Side-chain changes in a nanobody designed against mycothiol acetyltransferase

The target is a bacterial mycothiol acetyltransferase, with the sequence: MEVDLVIRPAAACDCETIASFNCHLAMESEGRLLDRNVVAGGVARALEHPAYCRYFVAEIQGQVIGQTMITFEWSDWENGLIWWIQSVYIHPDYRRQGYFRKIFEWIVEQVRQDPDAVGLRLYVDRHNQPALATYEKLGMSRMDYLIYELKYKQDGDS

The starting binder is a nanobody of 122 residues: QVQLQESGGGSVQAGGSLKLSCAASGRTDSINVMGWFRQAPGQDREFVATIDKVGLPMYADSVKGRFTISRDNAKNTGYLQMNSLKPEDTAVYYCAAGTNSLSTEAEHYDYWGQGTQVTVSS

Predicted structure:
Amino acid sequence: MEVDLVIRPAAACDCETIASFNCHLAMESEGRLLDRNVVAGGVARALEHPAYCRYFVAEIQGQVIGQTMITFEWSDWENGLIWWIQSVYIHPDYRRQGYFRKIFEWIVEQVRQDPDAVGLRLYVDRHNQPALATYEKLGMSRMDYLIYELKYKQDGDS
Amino acid sequence: QVQLQESGGGSVQAGGSLKLSCAASGRTDSINVMGWFRQAPGQDREFVATIDKVGLPMYADSVKGRFTISRDNAKNTGYLQMNSLKPEDTAVYYCAAGTNSLSTEAEHYDYWGQGTQVTVSS
């Protein structure tokens, strides 16, 4: 393991790559065709508004091979920010080589170094046993809350 | 509008290799994805592989590890390197191109080539 993985904030030059990663993730995991132009626009806007979310890219020898997107929740009870990992994407040719763990550990270190950070959270499919085991091994605990949703944007069917 | 021309098809023995090319011409600036589908006699068209402008590929499970898709954006040309060919790979291979994101579904591709025959004998 001598390849230097570099993780950095995303810049405007990364927008097309991030959009491609997001579209591939949706097709691979859900069979959903995303509109590439809408996604690219959303990424570009996100890069201009770091208070909403932040993208980070992972590089090997100048090639972007992965990305993560973080959102933030203010906790008045904890007087600080909770970091949310919304996604971690790894290029298919670089999977199962330990890069997911390296990206996760890098995020944990960013949280630990941030004086305003009070926690790190993520969502995981409750049927994804390998992921659940991984997060518990990394020191995370399952919360007891459920997510309830009221949808405002319908596809025009109901 | 966009024309696709396949080349590189032919006959090989099992275990052999072929490399297909797909040259795009016309108004190619809107093409985001290039892919390959195949159709054996009496069967539906089957997804093989696709790749977008940034080089991110997807493969059908039946070809993963044996086929490699690539593209040269400057030449508007896509490639399919087919290794370890099996008789089951015998089909007409169609190049496809689309303006949207990666997909495994034929209906999401806007432009199609005429096809090139690949025959793998045992």
């Amino acid at each position: 393991m001598e390849v230097d993985l570099v993780i950095r904030p995303a810049a405007a030059c990364d927008c097309e790559t991030i959009a491609s990663f997001n579209c591939h993730l949706a097709m691979e995991s859900e069979g959903r065709l995303l509109d590439r132009n809408v996604v690219a626009g959303g990424v570009a806007r996100a890069l201009e508004h770091p208070a909403y979310c932040r993208y980070f890219v992972a590089e090997i020898q100048g090639q972007v091979i992965g990305q993560t997107m973080i959102t933030f929740e203010w906790s008045d009870w904890e007087n600080g920010l909770i970091w949310w990992i919304q996604s971690v994407y790894i290029h298919p040719d670089y999977r199962r080589q330990g890069y997911f763990r390296k990206i996760f550990e890098w995020i944990v270190e960013q949280v630990r170094q941030d004086p305003d950070a009070v926690g790190l959270r993520l969502y995981v499919d409750r049927h994804n046993q390998p992921a659940l085991a991984t997060y518990e091994k990394l020191g995370m605990s399952r919360m007891d809350y459920l997510i309830y949703e009221l949808k405002y944007k319908q596809d025009g069917d109901s | 509008q966009v024309q696709l021309q396949e080349s590189g098809g032919g006959s090989v023995q099992a275990g052999g290799s072929l490399k297909l090319s797909c040259a795009a011409s016309g108004r190619t600036d809107s093409i985001n994805v290039m892919g390959w589908f195949r159709q054996a006699p009496g069967q539906d068209r089957e997804f093989v592989a696709t790749i977008d402008k940034v080089g991110l590929p997807m493969y059908a499970d039946s070809v993963k590890g044996r086929f490699t898709i690539s593209r040269d954006n400057a030449k508007n040309t896509g490639y399919l390197q087919m290794n370890s060919l099996k008789p089951e790979d015998t089909a007409v291979y169609y190049c496809a191109a689309g303006t949207n994101s990666l997909s495994t579904e034929a209906e999401h591709y806007d432009y199609w080539g005429q096809g090139t025959q690949v025959t793998v004998s045992s």

The site comprises a helical stretch of the target from Glu16 to Glu28, the segment from Leu33 to Arg36, and a patch formed by Tyr89, His91 and Pro92. The binder's CDR2 loop lies against the helix and the patch, while CDR3 reaches the helix and the following segment. Residues are numbered sequentially along each chain, not by an antibody scheme. Every structure and outcome here is a computed view of the interface, not a laboratory measurement. Each variant is compared with the template, the best design so far, and replaces it only by improving on it.

The first variant combines Asp52Asn and Ser103Ala, and our model suggests that it severely hinders recognition of the target. In the template, Asp52 hydrogen-bonds to target Ser20, whereas Ser103 only grazes target Met27 and Leu33. The variant cannot be placed reliably, so its contacts are unknown. Asparagine keeps the shape of aspartate but may be a weaker acceptor for the serine hydroxyl. The template is kept.

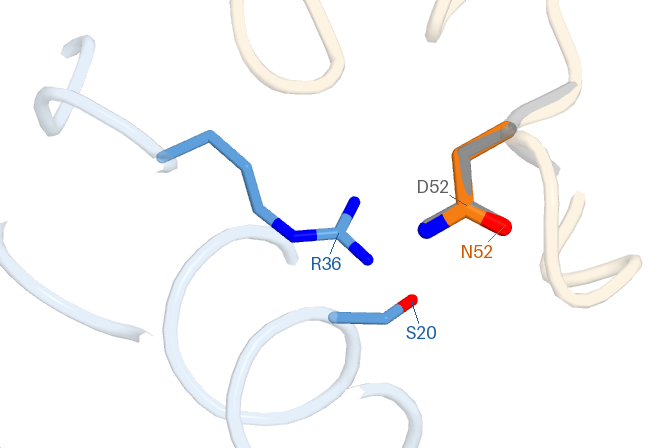
Asp52Asn overlaid on the template's pose near target Ser20 and Arg36, with the old side chain gray, the new one orange and target residues blue. In every panel, a dashed line is a polar contact in that particular model; the description keeps to bonds found in a majority of the models.

Ser101Gln with Ser103Gln is predicted to leave the binder holding the target far less tightly. Ser101 had rested against target Cys23 and hydrogen-bonded to the backbone of target Leu34. Glutamine carries its polar group further out and may overshoot that partner, although no dependable structure emerges to show it. Neither mutation is retained.

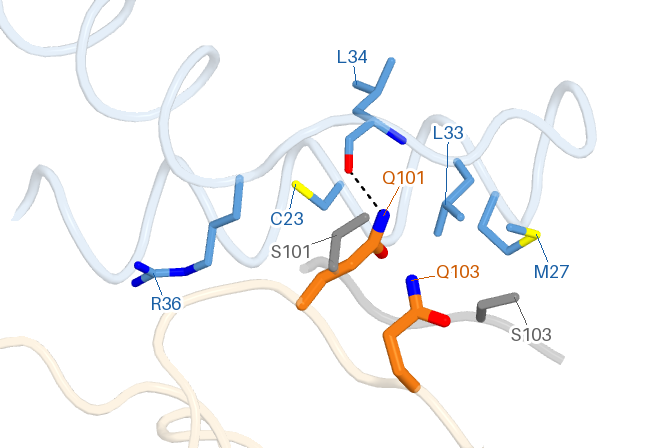
Ser101Gln and Ser103Gln with target Cys23, Met27, Leu33, Leu34 and Arg36.

The computed effect of Val54Ile, Gly55Ala and Asn100Val is to weaken binding greatly, and the template stands. The first two add bulk where Val54 meets target Glu16 and Gly55 skims target His91. The third removes the amide that bonded to the backbone of target Arg36. With the variant's position unresolved, either crowding or the missing bond could be responsible.

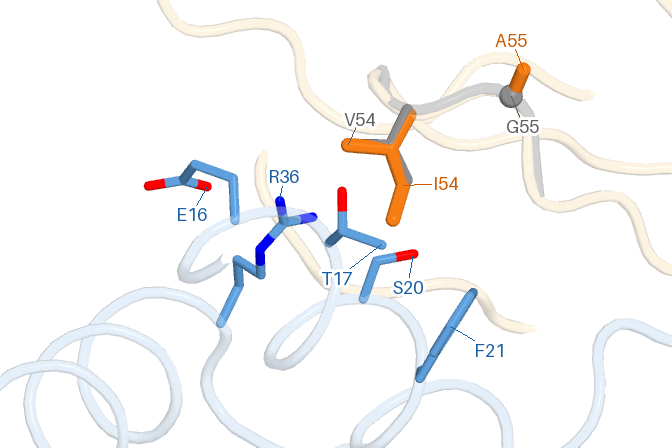
Val54Ile and Gly55Ala overlaid on the template's pose near target Glu16, Thr17, Ser20, Phe21 and Arg36.

Introducing Pro57Thr and Asn100Leu sharply decreases predicted affinity, leaving no settled binding mode, and both are dropped. Leucine is close to asparagine in size but cannot reproduce its bond to the target Arg36 backbone. Threonine may also loosen CDR2, where the backbone of Pro57 had bonded to target His24.

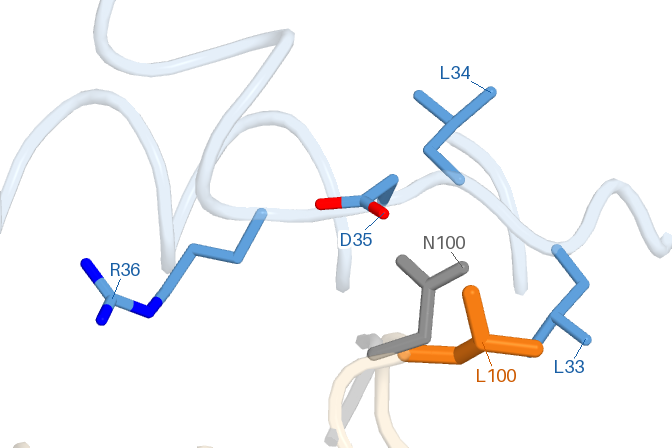
Asn100Leu beside target Leu33, Leu34, Asp35 and Arg36.

For Gly55Tyr, Leu56Tyr and Pro57Gln together, the model suggests much poorer recognition and offers no credible complex. The template's Leu56 nestles among target Phe21, His24, Tyr89, His91 and Pro92. Two adjacent tyrosines may be more than this pocket and its rim can hold, and the template is unchanged.

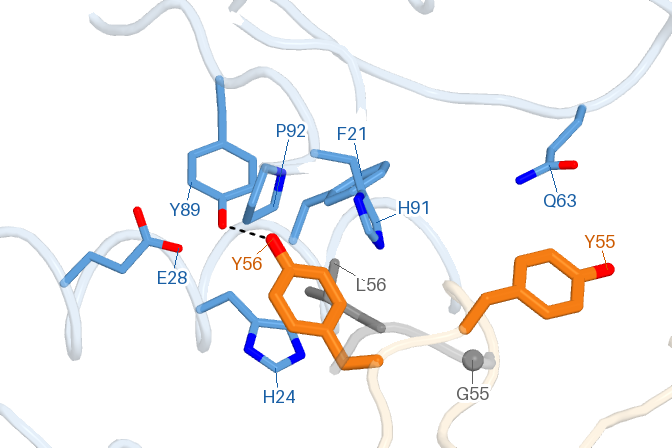
Leu56Tyr and Gly55Tyr with target Phe21, His24, Tyr89, His91 and neighboring residues.

Lys53Arg with Ser101Pro is expected to make the binder hold the target more tightly, and this variant becomes the template. Lys53 had no consistent partner, but Arg53 forms a salt bridge with target Glu16, albeit near the like charge of target Arg36. Pro101 trades serine's contacts with target Cys23 and Leu34 for packing against Leu33. Elsewhere, Asn100 gains a hydrogen bond to target Asp35, while Leu56 loses target Pro92 and Pro57 loses its bond to target His24. The new polar contacts plausibly outweigh the losses, but the two mutations cannot be credited separately.

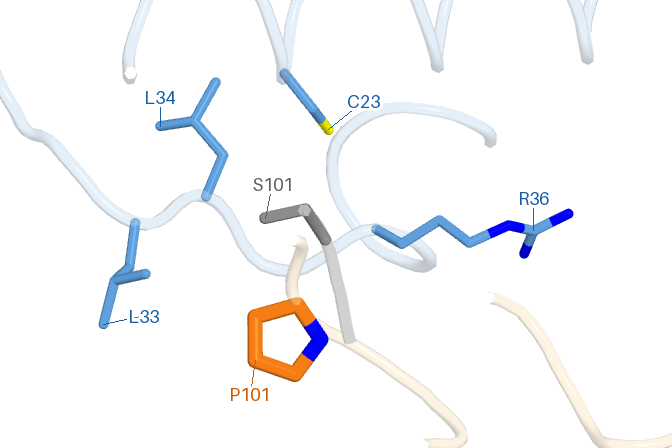
Ser101Pro with target Cys23, Leu33, Leu34 and Arg36.

What Leu56His, Asn100Pro and Leu102Phe do to modelled binding is weaken it drastically, so none is adopted. Histidine brings polarity into the aromatic pocket, proline cannot make Asn100's bonds to target Asp35 and Arg36, and phenylalanine enlarges a side chain already against target Cys23 and His24. Any of these could explain why no clear arrangement is found.

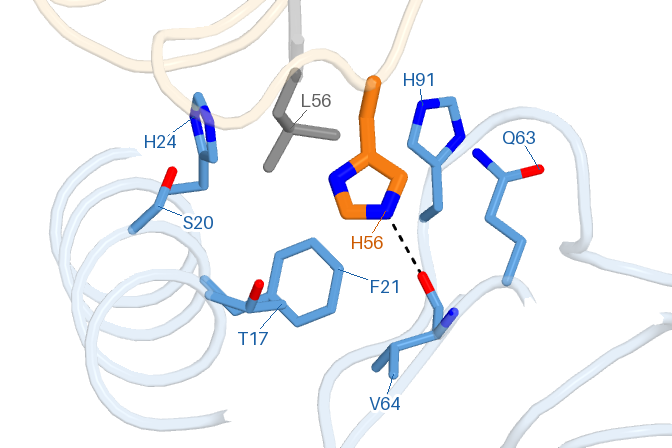
Leu56His with target Thr17, Ser20, Phe21, His24, His91 and nearby residues.

Introducing Asn100Glu, Pro101Met and Leu102Ala greatly lowers predicted affinity, and the template stays. The variant has no trustworthy placement, but glutamate would set a negative charge beside target Asp35, where asparagine had made a hydrogen bond. Methionine replaces a compact ring against target Leu33 with a flexible chain, and alanine offers little surface to target Cys23 and His24.

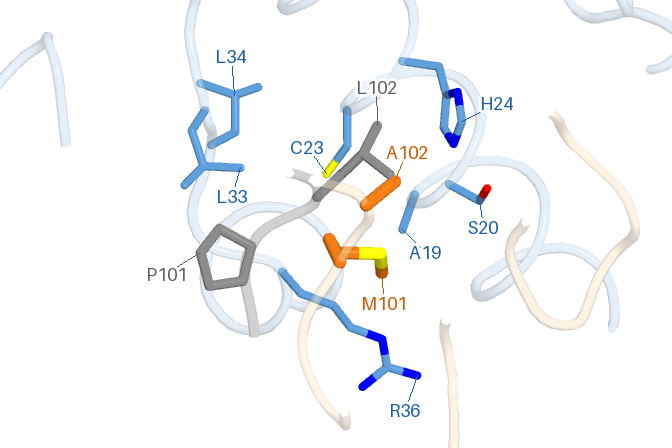
Pro101Met and Leu102Ala with target Cys23, His24, Leu33, Leu34, Arg36 and their neighbors.

Our model suggests that Asp52Pro, Leu56Phe and Leu102Val together strongly impair recognition, and the variant is set aside. Asp52 bonds to both Ser20 and His24 of the target in this template, and a proline side chain can do neither. Phenylalanine may crowd the pocket, while valine shortens the residue facing target Cys23 and His24. The complex is too uncertain to apportion the loss.

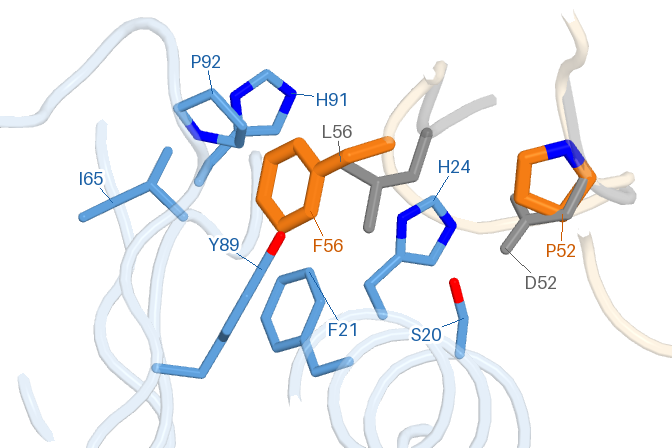
Leu56Phe and Asp52Pro overlaid on the template's pose near target Ser20, Phe21, His24, Tyr89 and His91.

With Arg53Glu and Leu56Gly, the binder is predicted to hold the target much more loosely and in no definite orientation. Charge reversal would turn the salt bridge with target Glu16 into a repulsion, and glycine leaves nothing to fill the pocket beside target Phe21 and Tyr89. The template is retained.

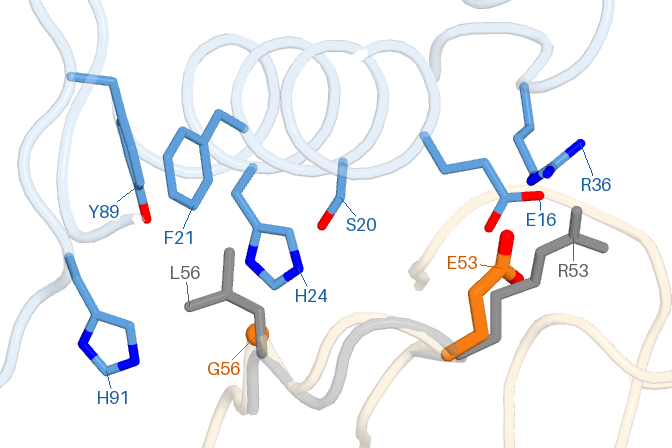
Leu56Gly and Arg53Glu overlaid on the template's pose near target Glu16, Phe21, His24, Arg36 and Tyr89.

The modelled effect of Asp52Lys, Leu56Tyr and Leu102Phe is a severe weakening of binding, and they too are discarded. All three replaced residues touch target His24, so larger side chains may crowd it from several directions. Lysine also removes the carboxylate that bonded to it and to target Ser20. No reliable structure is available to test this reading.

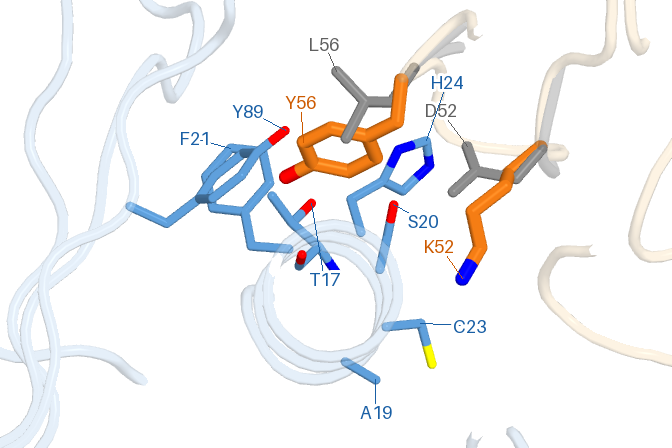
Leu56Tyr and Asp52Lys overlaid on the template's pose near target Ser20, Phe21, Cys23, His24 and Tyr89.

Introducing Pro57Ile, Pro101Glu and Leu102Met causes a large fall in predicted affinity, so the template holds. Pro57 had only brushed target His24, but exchanging two prolines may make both loops more flexible. Glutamate is also an unlikely partner for target Leu33, and methionine may sit differently against target Cys23 and His24. The new contacts cannot be established.

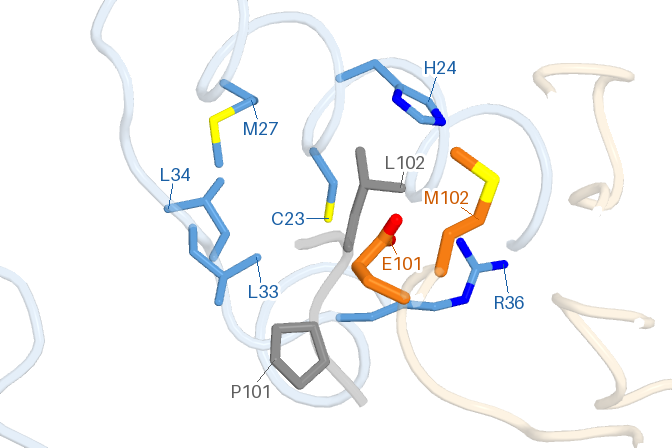
Pro101Glu and Leu102Met with target Cys23, His24, Met27, Leu33, Leu34 and Arg36.

For Val54Tyr with Pro57Gln, the model again suggests far poorer recognition, without a convincing fit, and neither is kept. Tyrosine may be too large for the place where valine meets target Glu16. Pro57's faint contact with target His24 explains little, though its ring may help shape the loop.

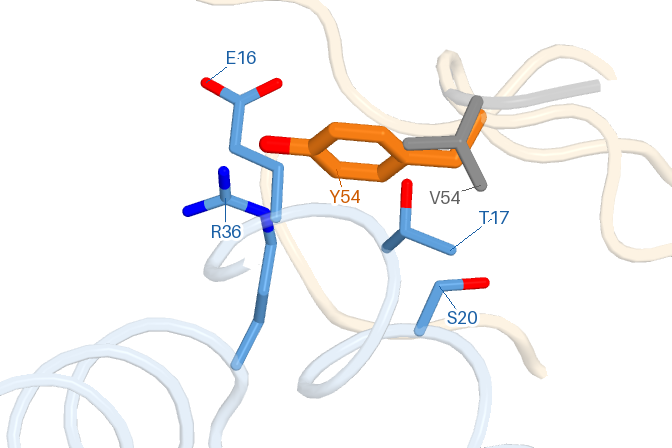
Val54Tyr overlaid on the template's pose near target Glu16, Thr17, Ser20 and Arg36.

Pro101Ser with Leu102Val is predicted to tighten binding, giving a new template. The restored serine leaves target Leu33 and recovers its packing against Cys23 and its bond to the Leu34 backbone. Val102 keeps target His24 but gives up Cys23. Arg53 no longer lies close to target Arg36, although Asn100 loses its bond to target Asp35. The smaller valine may let serine seat well, and its presence here suggests that the earlier loss with Leu102Val owed more to the accompanying mutations.

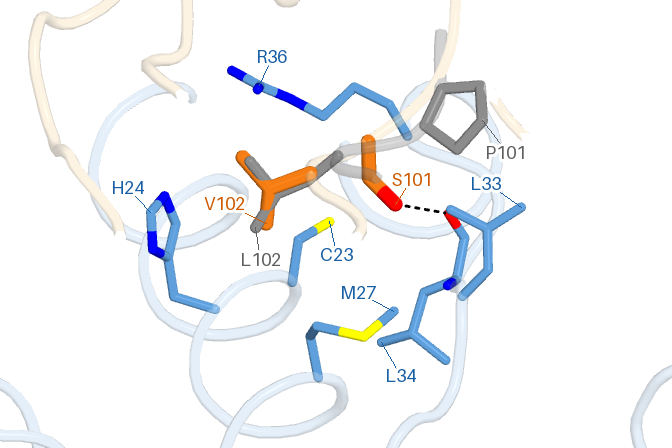
Leu102Val and Pro101Ser with target Cys23, His24, Met27, Leu33, Leu34 and Arg36.

What Ser30Asp, Leu56Val and Met58Phe do to computed binding is strengthen it, and all three pass into the template. Val56 keeps target Phe21, His24 and Tyr89, along with its own backbone's bond to His24, and exchanges His91 for Pro92. Phe58 lies against target Met27 and Glu28, where methionine had met His24 and Met27. Val54 gains target Thr17 and Ser20, and the Gly55 backbone bonds to target His91, suggesting that a shorter residue at 56 lets CDR2 settle closer. Position 30 has no steady contact before or after, so its contribution is unexplained.

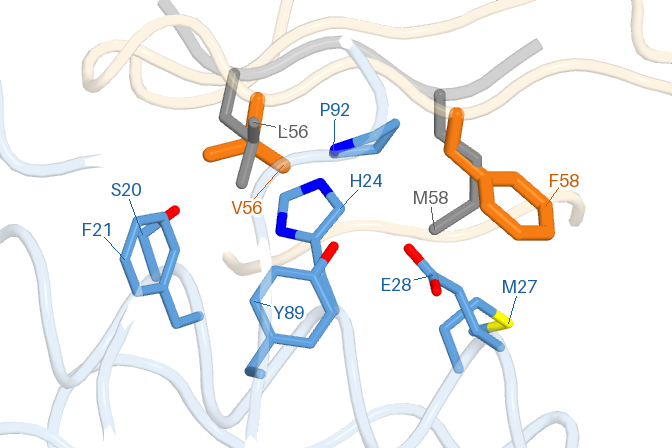
Leu56Val and Met58Phe with target Ser20, Phe21, His24, Met27, Glu28, Tyr89 and Pro92.

Introducing Val56Leu and Thr104Ile decreases predicted affinity, and the template is kept. Leucine returns from target Pro92 to His91, and Val54 loses target Thr17 and Ser20. Ile104 reaches target Met27, which threonine did not, and Asp52 swaps packing against target His24 for a hydrogen bond, but these changes evidently do not compensate. This fits a preference for valine at 56, although Thr104Ile may share responsibility.

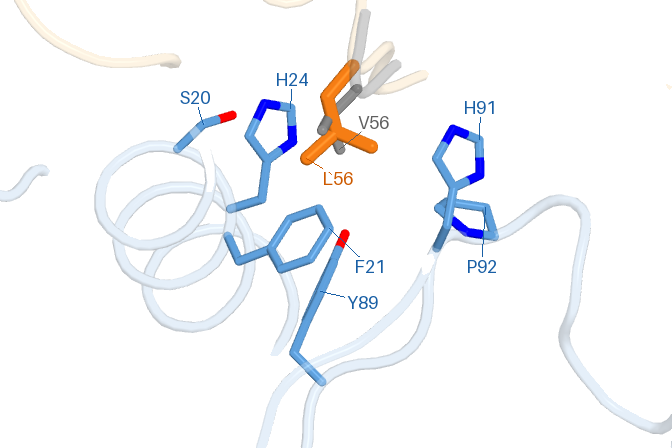
Val56Leu with target Ser20, Phe21, His24, Tyr89, His91 and Pro92.

The best design overall carries Ser30Asp, Lys53Arg, Leu56Val, Met58Phe and Leu102Val, and is predicted to bind far better than the starting nanobody, with a confidently modelled interface. Its sequence is: QVQLQESGGGSVQAGGSLKLSCAASGRTDDINVMGWFRQAPGQDREFVATIDRVGVPFYADSVKGRFTISRDNAKNTGYLQMNSLKPEDTAVYYCAAGTNSVSTEAEHYDYWGQGTQVTVSS

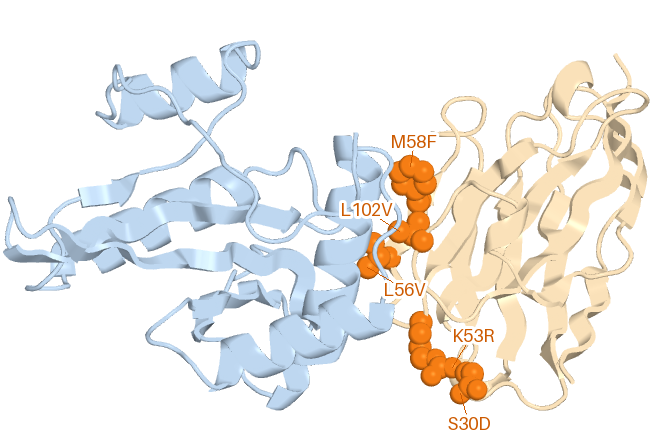
The final complex, with the target pale blue, the binder pale orange and side chains that differ from the start as orange spheres.

For this target, the predictions favor compact hydrophobic residues held among specific hydrogen bonds. In CDR2, Val56 occupies the pocket of target Phe21, His24, Tyr89 and Pro92, supported by Val54 against the helix, Gly55 and Pro57 at target His91, and an aromatic Phe58 over target Met27 and Glu28. Asp52 supplies an acceptor for target Ser20. Arg53 is retained, though its salt bridge is not among the final contacts. In CDR3, short polar side chains suit the exposed target backbone: Asn100 bonds to Arg36 and, in the final model, again to Asp35, while Ser101 bonds to Leu34. Val102 covers target Cys23, His24 and Met27, and the binder's Asn32 and His108 rest against target Arg36 and Leu33, respectively.

The predictions disfavor aromatic residues or glycine at 56, added bulk at 54 and 55, long side chains at 101, an acid at 53, and replacement of Asp52, Pro57 or Asn100. Because every variant carried several mutations, these preferences are inferred from combinations, and none is established for a single position.